The target is a DUF3887 domain-containing protein from Bacillaceae: MLLLLLSACGGTKVDEETSEKMIQQAEGVVQLLNDQQYEELVETFDSTLKKELTEERLKEIEPILEESGDLEKFEKSSVEEKDGHYIVVLVAKHANDQRIFTVTINKSNQVSGLFVK

The starting antibody Fv, with each chain numbered sequentially, is: VH: EVKLVESEGGLVQPGSSMKFSCTASGFTFSSYSMAWVRQVPGKGLEWVANIRRDGDKTDYLDSLKSRFIISRDNAKNILYLQMSSLKSEDTATYYCARLWLVFAMDYWGQGTTLTVSS VL: DIVMTQSQKFMSTSVGDRVSVTCKASQNINGFLAWYQQKPGQSPKALIYSASIRFSGVPDRFTGSGSGTDFTLTINNVQSEDLAYFCQQNDNNPWTFGGGTKLEIK

This is the structural model for those sequences.
């Protein structure tokens, strides 16, 4: 498993048990997004993200995500902790393309950031 | 609406095998990890096993690991529990459950009762 | 294994009361605690995850609190259908449940 090494940039390494749990949570969040389960997805958000990334906004990016085709598997992942947040990076294989998702999880286990490349 | 329906339970003798199925509807089954939990009379709730959404990883209560197999068929929306070498202590109501991410079982079936008795 | 202890098996209460159900873990579970309600003859229903986050549709009269090893489910305005409550940790395998607390409504 390839570790994305930005630990010299102030991130703290996370123990394996916690990393595995955060990765599973982030994969579940990305799965909700790719399956267009927007009501459930928004329920995972903290209050700030709920205001910024509504179901309506998620529907607007739907065509962009659909260009990659169906999500097939997660190939690589990393977790670091920074400023009270877990930052999970997932490399996902889709039918037509590869995507990188970044899921930020706060210490109350809510999603505080969701980014896709 | 989310619905989980376990197959019919039964009365079996010690040493028997039994397979439960759980048919899921009202949600995208392949997006969710699933679990079996049993409720033992007098002993309460006991986690049996989890299976990841794609079926690639399973976890078991250690004491059941050699005798119980969790599996899933994402094309048919069915979760399974194969139980072998059944003992009287396996007598319980078995629940199929959907996992909410890594946190909890957010939806449970109605339960199906297994009685293992001579 | 992490042992989850609900020290009170039964609690007497009345409709409208405020009740606190406690749950103690044998070690720090990092806030990975869920609460369930179970009515007689029914399967459990999820109330709270991550110690304090209510599931959608759960009334705000249910409040989860605590950290480390000590957790509390507070039930305001007890209803006639509020019967049994279980805690569960999912920090480590095996996932384990408390023994349950049954409310006896007078």
């Amino acid at each position: 498993m390839l570790l994305l090494l930005l630990s010299a940039c102030g991130g703290t390494k996370v123990d394996e048990e916690t990393s595995e749990k955060m990765i599973q949570q982030a994969e579940g969040v990305v799965q909700l997004l790719n399956d267009q389960q927007y009501e459930e997805l928004v329920e995972t958000f903290d209050s700030t993200l709920k205001k910024e990334l509504t179901e309506e906004r998620l529907k607007e990016i739907e065509p962009i995500l659909e260009e990659s085709g169906d999500l097939e598997k997660f190939e690589k992942s990393s977790v670091e902790e920074k400023d009270g947040h877990y930052i999970v990076v997932l490399v996902a294989k889709h039918a037509n393309d590869q995507r990188i998702f970044t899921v930020t999880i706060n210490k109350s286990n809510q999603v505080s950031g969701l980014f896709v490349k | 609406e989310v619905k989980l329906v376990e197959s019919e339970g039964g009365l079996v003798q010690p040493g028997s095998s039994m397979k439960f199925s759980c048919t899921a509807s009202g949600f995208t089954f392949s997006s969710y990890s699933m679990a079996w939990v049993r409720q033992v009379p007098g002993k309460g709730l006991e986690w049996v096993a989890n299976i990841r959404r794609d079926g690639d990883k399973t976890d078991y209560l250690d004491s059941l690991k050699s005798r119980f197999i969790i599996s899933r068929d994402n094309a048919k929306n069915i979760l399974y529990l194969q139980m072998s070498s059944l003992k009287s202590e396996d007598t319980a109501t078995y629940y199929c459950a959907r996992l909410w991410l890594v946190f909890a079982m957010d939806y449970w079936g109605q339960g199906t009762t297994l009685t293992v008795s001579s | 294994d992490i042992v989850m202890t609900q020290s009170q098996k039964f609690m007497s209460t009345s409709v409208g009361d405020r009740v606190s159900v406690t749950c103690k873990a044998s070690q720090n579970i990092n806030g990975f605690l869920a609460w369930y309600q179970q009515k007689p003859g029914q399967s459990p229903k999820a109330l709270i995850y991550s110690a304090s986050i209510r599931f959608s549709g759960v009334p705000d009269r249910f409040t989860g609190s605590g950290s480390g090893t000590d957790f509390t489910l507070t039930i305001n305005n007890v209803q006639s259908e509020d019967l049994a409550y279980f805690c569960q940790q999912n920090d480590n395998n095996p996932w384990t449940f408390g023994g349950g607390t049954k409310l006896e409504i007078k």

All structures and binding outcomes here are computer predictions, not measurements.

## Mutant 1

Heavy-chain H:Y32 rests against target Q37, and light-chain L:S50 hydrogen-bonds to target N109. What is the predicted binding outcome of H:Y32→W with L:S50→T?

A large reduction, so the starting design remains the running best. The model cannot place this mutant reliably. Both side chains grow, which suggests crowding, but their effects cannot be separated.

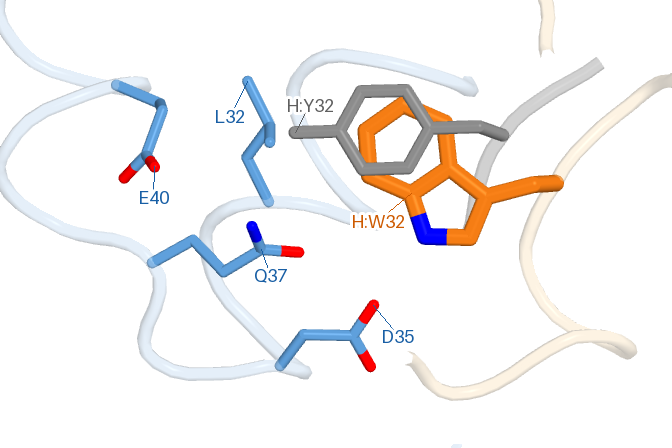
H:Y32→W is shown with the old side chain gray, the new one orange, and target L32, D35, Q37 and E40 blue. In every panel, a dashed line is a polar contact in that particular model; only those that persist from model to model count as bonds in the text.

## Mutant 2

Framework residue L:Y49 only grazes target E43. Does L:Y49→S tend to improve or spoil predicted binding?

It spoils it badly, leaving no dependable binding geometry. So faint a contact cannot explain the loss; perhaps the ring supports the neighbouring loops.

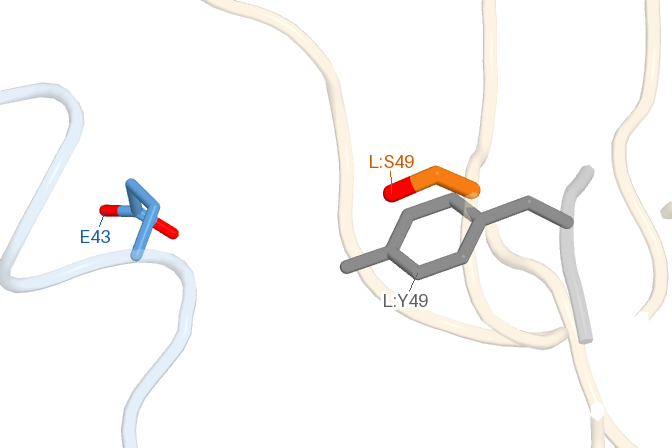
L:Y49→S is shown with target E43.

## Mutant 3

In CDR-H3, H:V102 nestles against target K21, Q24 and Q25. Would H:V102→I loosen the antibody's grip?

No, its predicted grip stays about the same, and valine is kept. Isoleucine meets the same residues, so its extra carbon seems to add little.

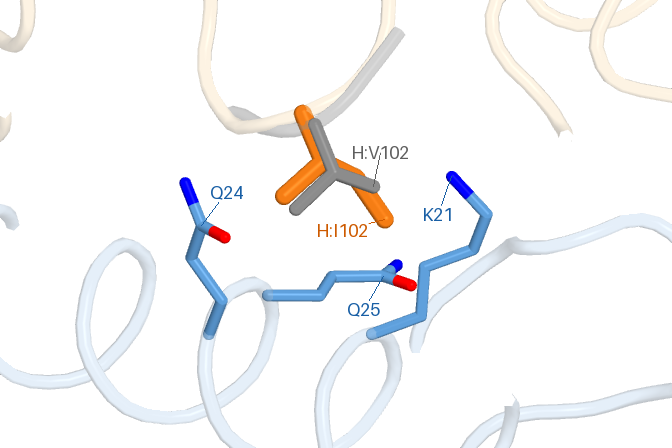
H:V102→I is shown with target K21, Q24 and Q25.

## Mutant 4

H:Y32 in CDR-H1 touches target Q37, while L:F32 in CDR-L1 lies against target K21 and N109. Which word describes the predicted effect of H:Y32→W with L:F32→M?

Decline. The tryptophan contacts target L32, and the methionine merely brushes N109. H:R52 also loses target Q24, and L:N90 loses its backbone hydrogen bond to target K21. A flat ring may support that lysine better than flexible methionine does, though either mutation could be responsible.

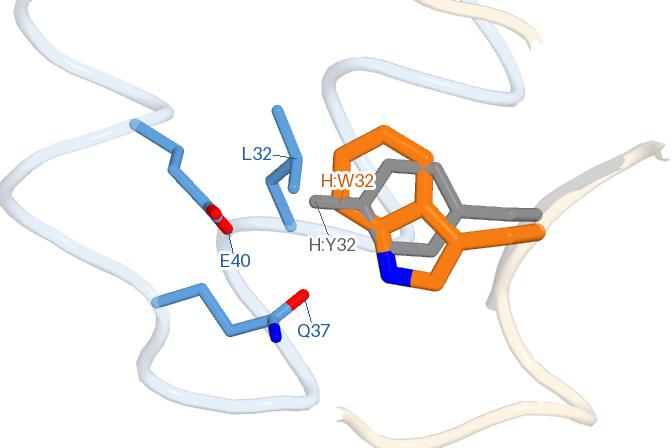
H:Y32→W is shown with target L32, Q37 and E40.

## Mutant 5

H:F103 in CDR-H3 presses against target Q25 and N109, the hydrogen-bond partner of L:S50. Is H:F103→Y with L:S50→G beneficial, detrimental or neutral?

Strongly detrimental in the prediction, with no trustworthy complex to inspect. Tyrosine may bury an unpaired hydroxyl, while glycine removes the hydroxyl that bonded to N109.

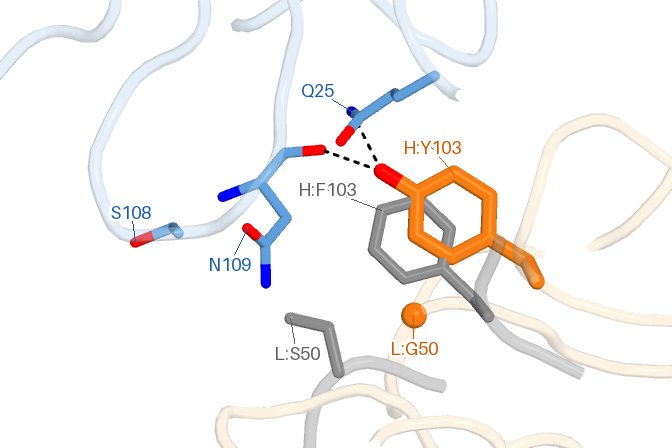
H:F103→Y and L:S50→G are shown with target Q25, S108 and N109.

## Mutant 6

In CDR-L2, L:S50 bonds to target N109 and L:I53 leans on target Q110. What happens to predicted binding with L:S50→R and L:I53→Q?

It falls sharply, and the model settles on no clear arrangement. Arginine may be too long for the serine's place, or glutamine may give up useful nonpolar contact.

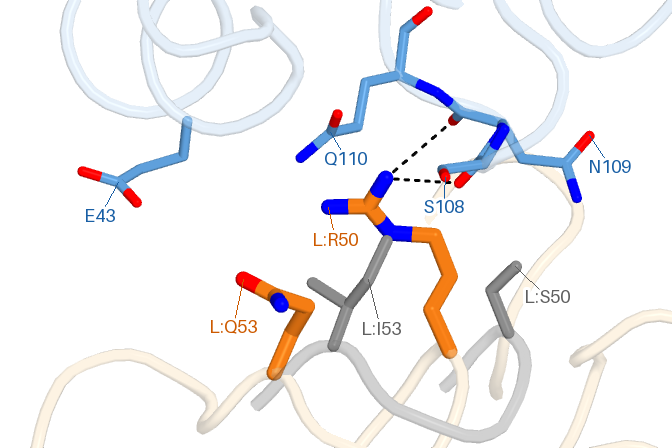
L:S50→R and L:I53→Q are shown with target E43, S108, N109 and Q110.

## Mutant 7

H:T28 in CDR-H1 sits against target D35. Would you expect H:T28→S to improve or spoil binding?

It is predicted to do neither, so the running best is unchanged. Serine only skims target D35 and Q37, suggesting that threonine's methyl group contributes little.

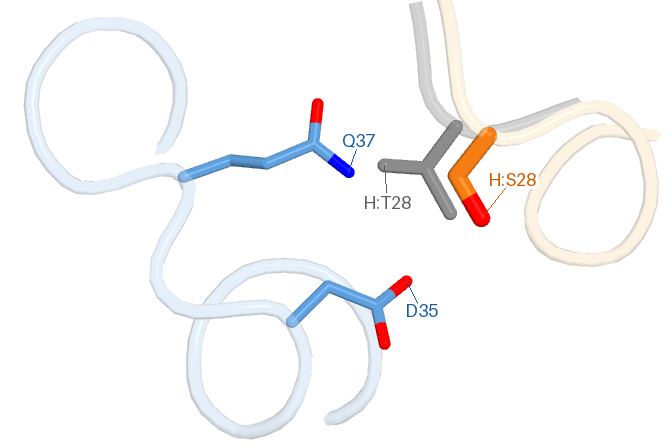
H:T28→S is shown with target D35 and Q37.

## Mutant 8

H:D54 in CDR-H2 has no stable target contact, and L:D91 in CDR-L3 just reaches target K21. Would H:D54→L with L:D91→W lose grip?

No, its predicted grip tightens, making this the running best. The tryptophan covers target E17, T18 and K21, while the leucine finds no consistent partner. H:S31, H:R52 and H:R53 lose packing against target Q31, Q24 and E27, respectively. The broad ring lying along the helix plausibly outweighs those losses, though shedding negative charge near an acidic surface may also help.

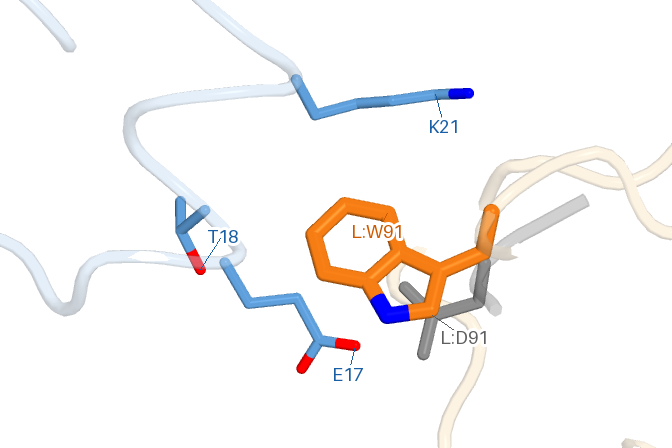
L:D91→W is shown with target E17, T18 and K21.

## Mutant 9

H:L101 in CDR-H3 lies over target G28, and L:N92 in CDR-L3 now hydrogen-bonds to target E17. What do H:L101→G and L:N92→D bring to predicted binding?

Collapse. No convincing complex emerges. Glycine probably leaves a gap over G28, and aspartate may repel E17; either could be enough.

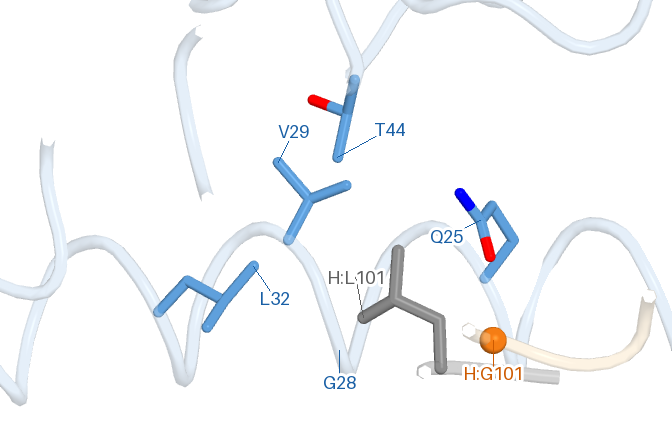
H:L101→G is shown with target Q25, G28, V29, L32 and T44.

## Mutant 10

H:T28 now lightly touches target Q37, while H:R53 in CDR-H2 packs against and hydrogen-bonds to target Q31. Which label fits H:T28→Q with H:R53→T: beneficial, detrimental or neutral?

Beneficial, the model predicts, and both mutations join the running best. Glutamine settles against target D35 and Q37, and threonine preserves both interactions with Q31. H:S30 and the H:S31 backbone gain hydrogen bonds to D35. CDR-H1 appears better seated, though neither mutation can take sole credit.

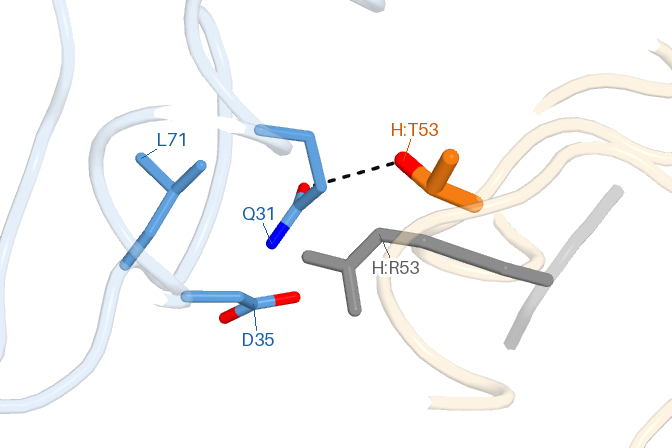
H:R53→T is shown with target Q31, D35 and L71.

## Mutant 11

L:W91 spans target E17, T18 and K21. What is the binding outcome of L:W91→L?

A predicted reduction. Leucine keeps only a faint contact with K21, and a new bond from the H:V102 backbone to that lysine does not compensate. This isolated mutation suggests that the position needs breadth as well as hydrophobicity.

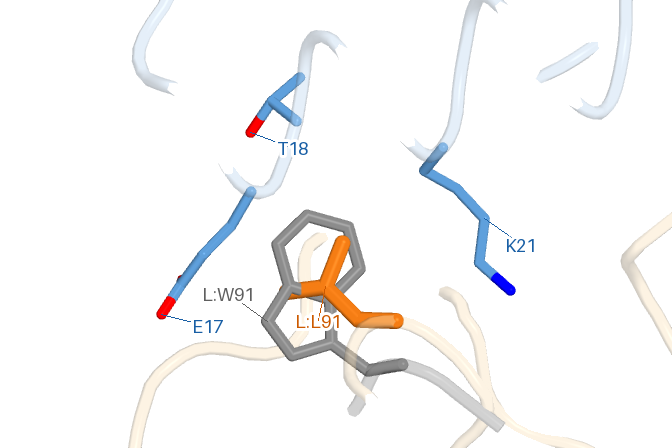
L:W91→L is shown with target E17, T18 and K21.

## Mutant 12

H:W100 in CDR-H3 rests on target L32, E40 and T44, and L:W91 on target E17, T18 and K21. Does H:W100→H with L:W91→F tend to improve or spoil binding?

It is predicted to spoil it. Histidine holds no steady contact, and phenylalanine scarcely reaches the tryptophan's partners. Hydrogen bonds appear elsewhere, but H:S30 and the H:S31 backbone lose theirs to target D35. Both rings may be too small, although their separate costs are unknown.

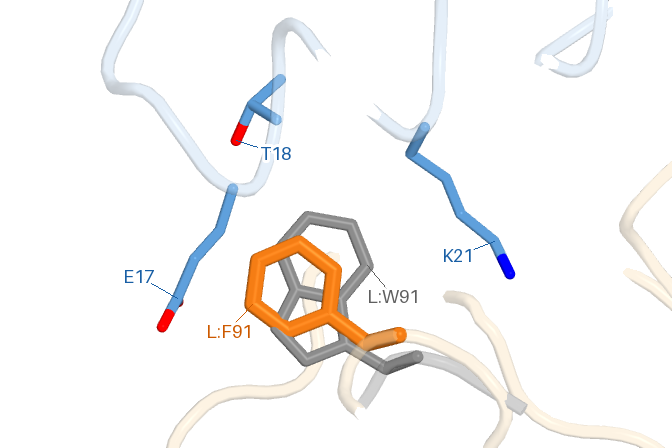
L:W91→F is shown with target E17, T18 and K21.

## Mutant 13

H:Q28 contacts target D35 and Q37, and H:S31 bonds to D35 through both side chain and backbone. If H:Q28→R and H:S31→Q are made, does the antibody lose grip?

Yes, its modelled grip loosens. Arginine bonds to the D35 backbone, and the new glutamine touches D35 and Q37 without serine's hydrogen bonds. Also lost are the H:S30 bond to D35, the H:R52 salt bridge to target E20, and an H:L54 contact with target F74. The longer side chains may displace a closely fitted loop.

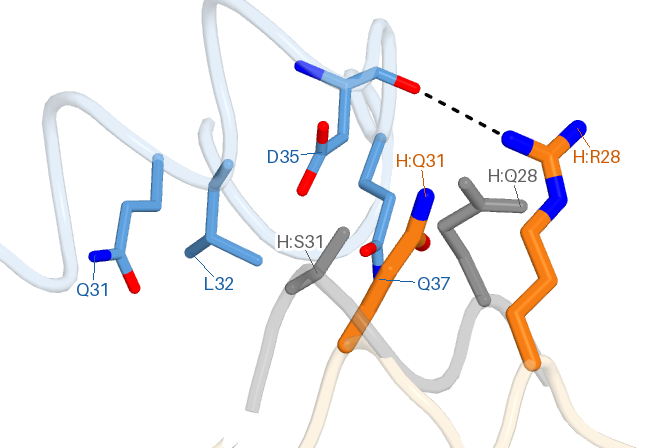
H:S31→Q and H:Q28→R are shown with target Q31, L32, D35 and Q37.

## Mutant 14

L:W95 in CDR-L3 makes only glancing contact with target K21. What verdict sums up the predicted consequence of L:W95→S?

Improvement. This mutant becomes the running best. Serine has no lasting target contact itself, but the L:W91 backbone gains a hydrogen bond to K21. Removing bulk may let the loop settle closer.

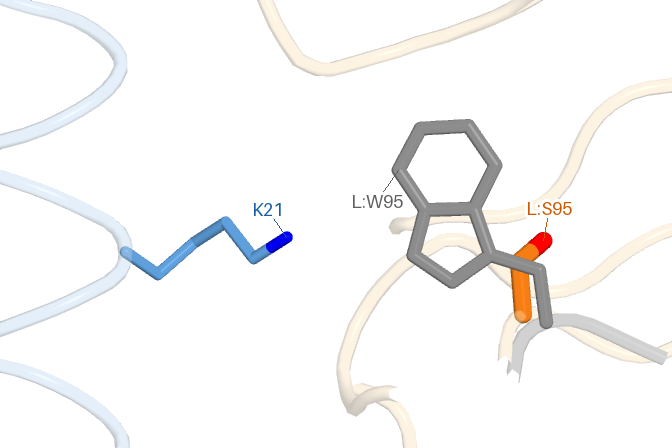
L:W95→S is shown with target K21.

## Mutant 15

H:V102 fits against target K21, Q24 and Q25, and the backbone of L:N90 in CDR-L3 bonds to K21. Would you call H:V102→L with L:N90→W beneficial, detrimental or neutral?

Severely detrimental to predicted binding, so neither is kept. Both new residues bond to K21 through their backbones, but leucine packs only against Q24. Despite added packing elsewhere, L:W91 loses its bond to K21, and H:S30 and the H:S31 backbone lose theirs to target D35. Tryptophan's bulk, or leucine's branching, which differs from that of valine and isoleucine, may shift the interface.

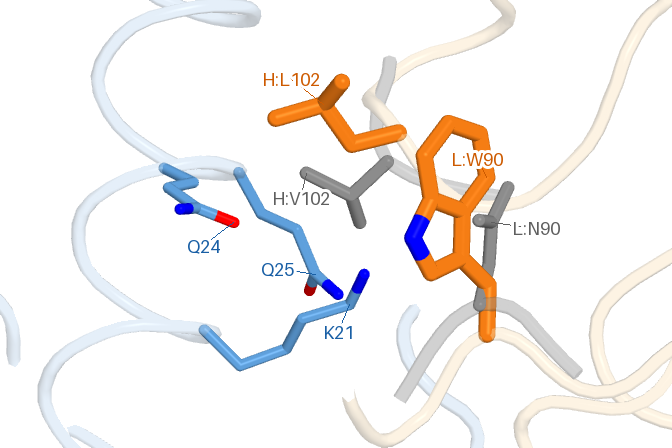
H:V102→L and L:N90→W are shown with target K21, Q24 and Q25.

## What the target favors

The best design overall is mutant 14, which carries H:T28→Q, H:R53→T, H:D54→L, L:D91→W and L:W95→S and is predicted to bind far better than the start.

Its sequence is: VH: EVKLVESEGGLVQPGSSMKFSCTASGFQFSSYSMAWVRQVPGKGLEWVANIRTLGDKTDYLDSLKSRFIISRDNAKNILYLQMSSLKSEDTATYYCARLWLVFAMDYWGQGTTLTVSS VL: DIVMTQSQKFMSTSVGDRVSVTCKASQNINGFLAWYQQKPGQSPKALIYSASIRFSGVPDRFTGSGSGTDFTLTINNVQSEDLAYFCQQNWNNPSTFGGGTKLEIK

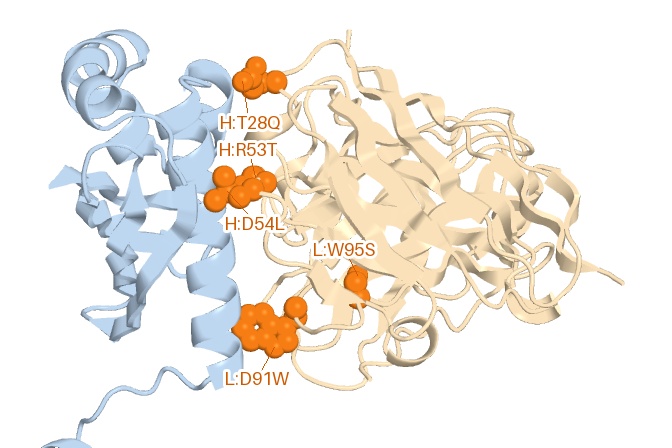
The final complex shows the target in pale blue, the binder in pale orange, and side chains that differ from the start as orange spheres.

The predictions favor a hydrophobic CDR-H3 against the target's helices: a large ring at H:100 over target L32, E40 and T44, leucine at H:101 over G28, valine or isoleucine at H:102, and phenylalanine at H:103 beside Q25 and N109. Around target K21, they favor tryptophan at L:91, a small serine at L:95, and the retained L:F32 and L:N90.

Polar contacts complete the modelled interface. H:S30 and H:S31 bond to target D35 with H:Q28 alongside, H:T53 bonds to target Q31, and L:N92 to target E17. Positive H:R52 and H:K57 pair with target E27, and H:R52 also with E20.

The predictions argue against shrinking L:W91 or trading L:Y49 for serine. Paired mutations add less certain warnings against shrinking H:W100 or H:L101, enlarging H:S31, H:Y32 or L:N90, and replacing L:S50.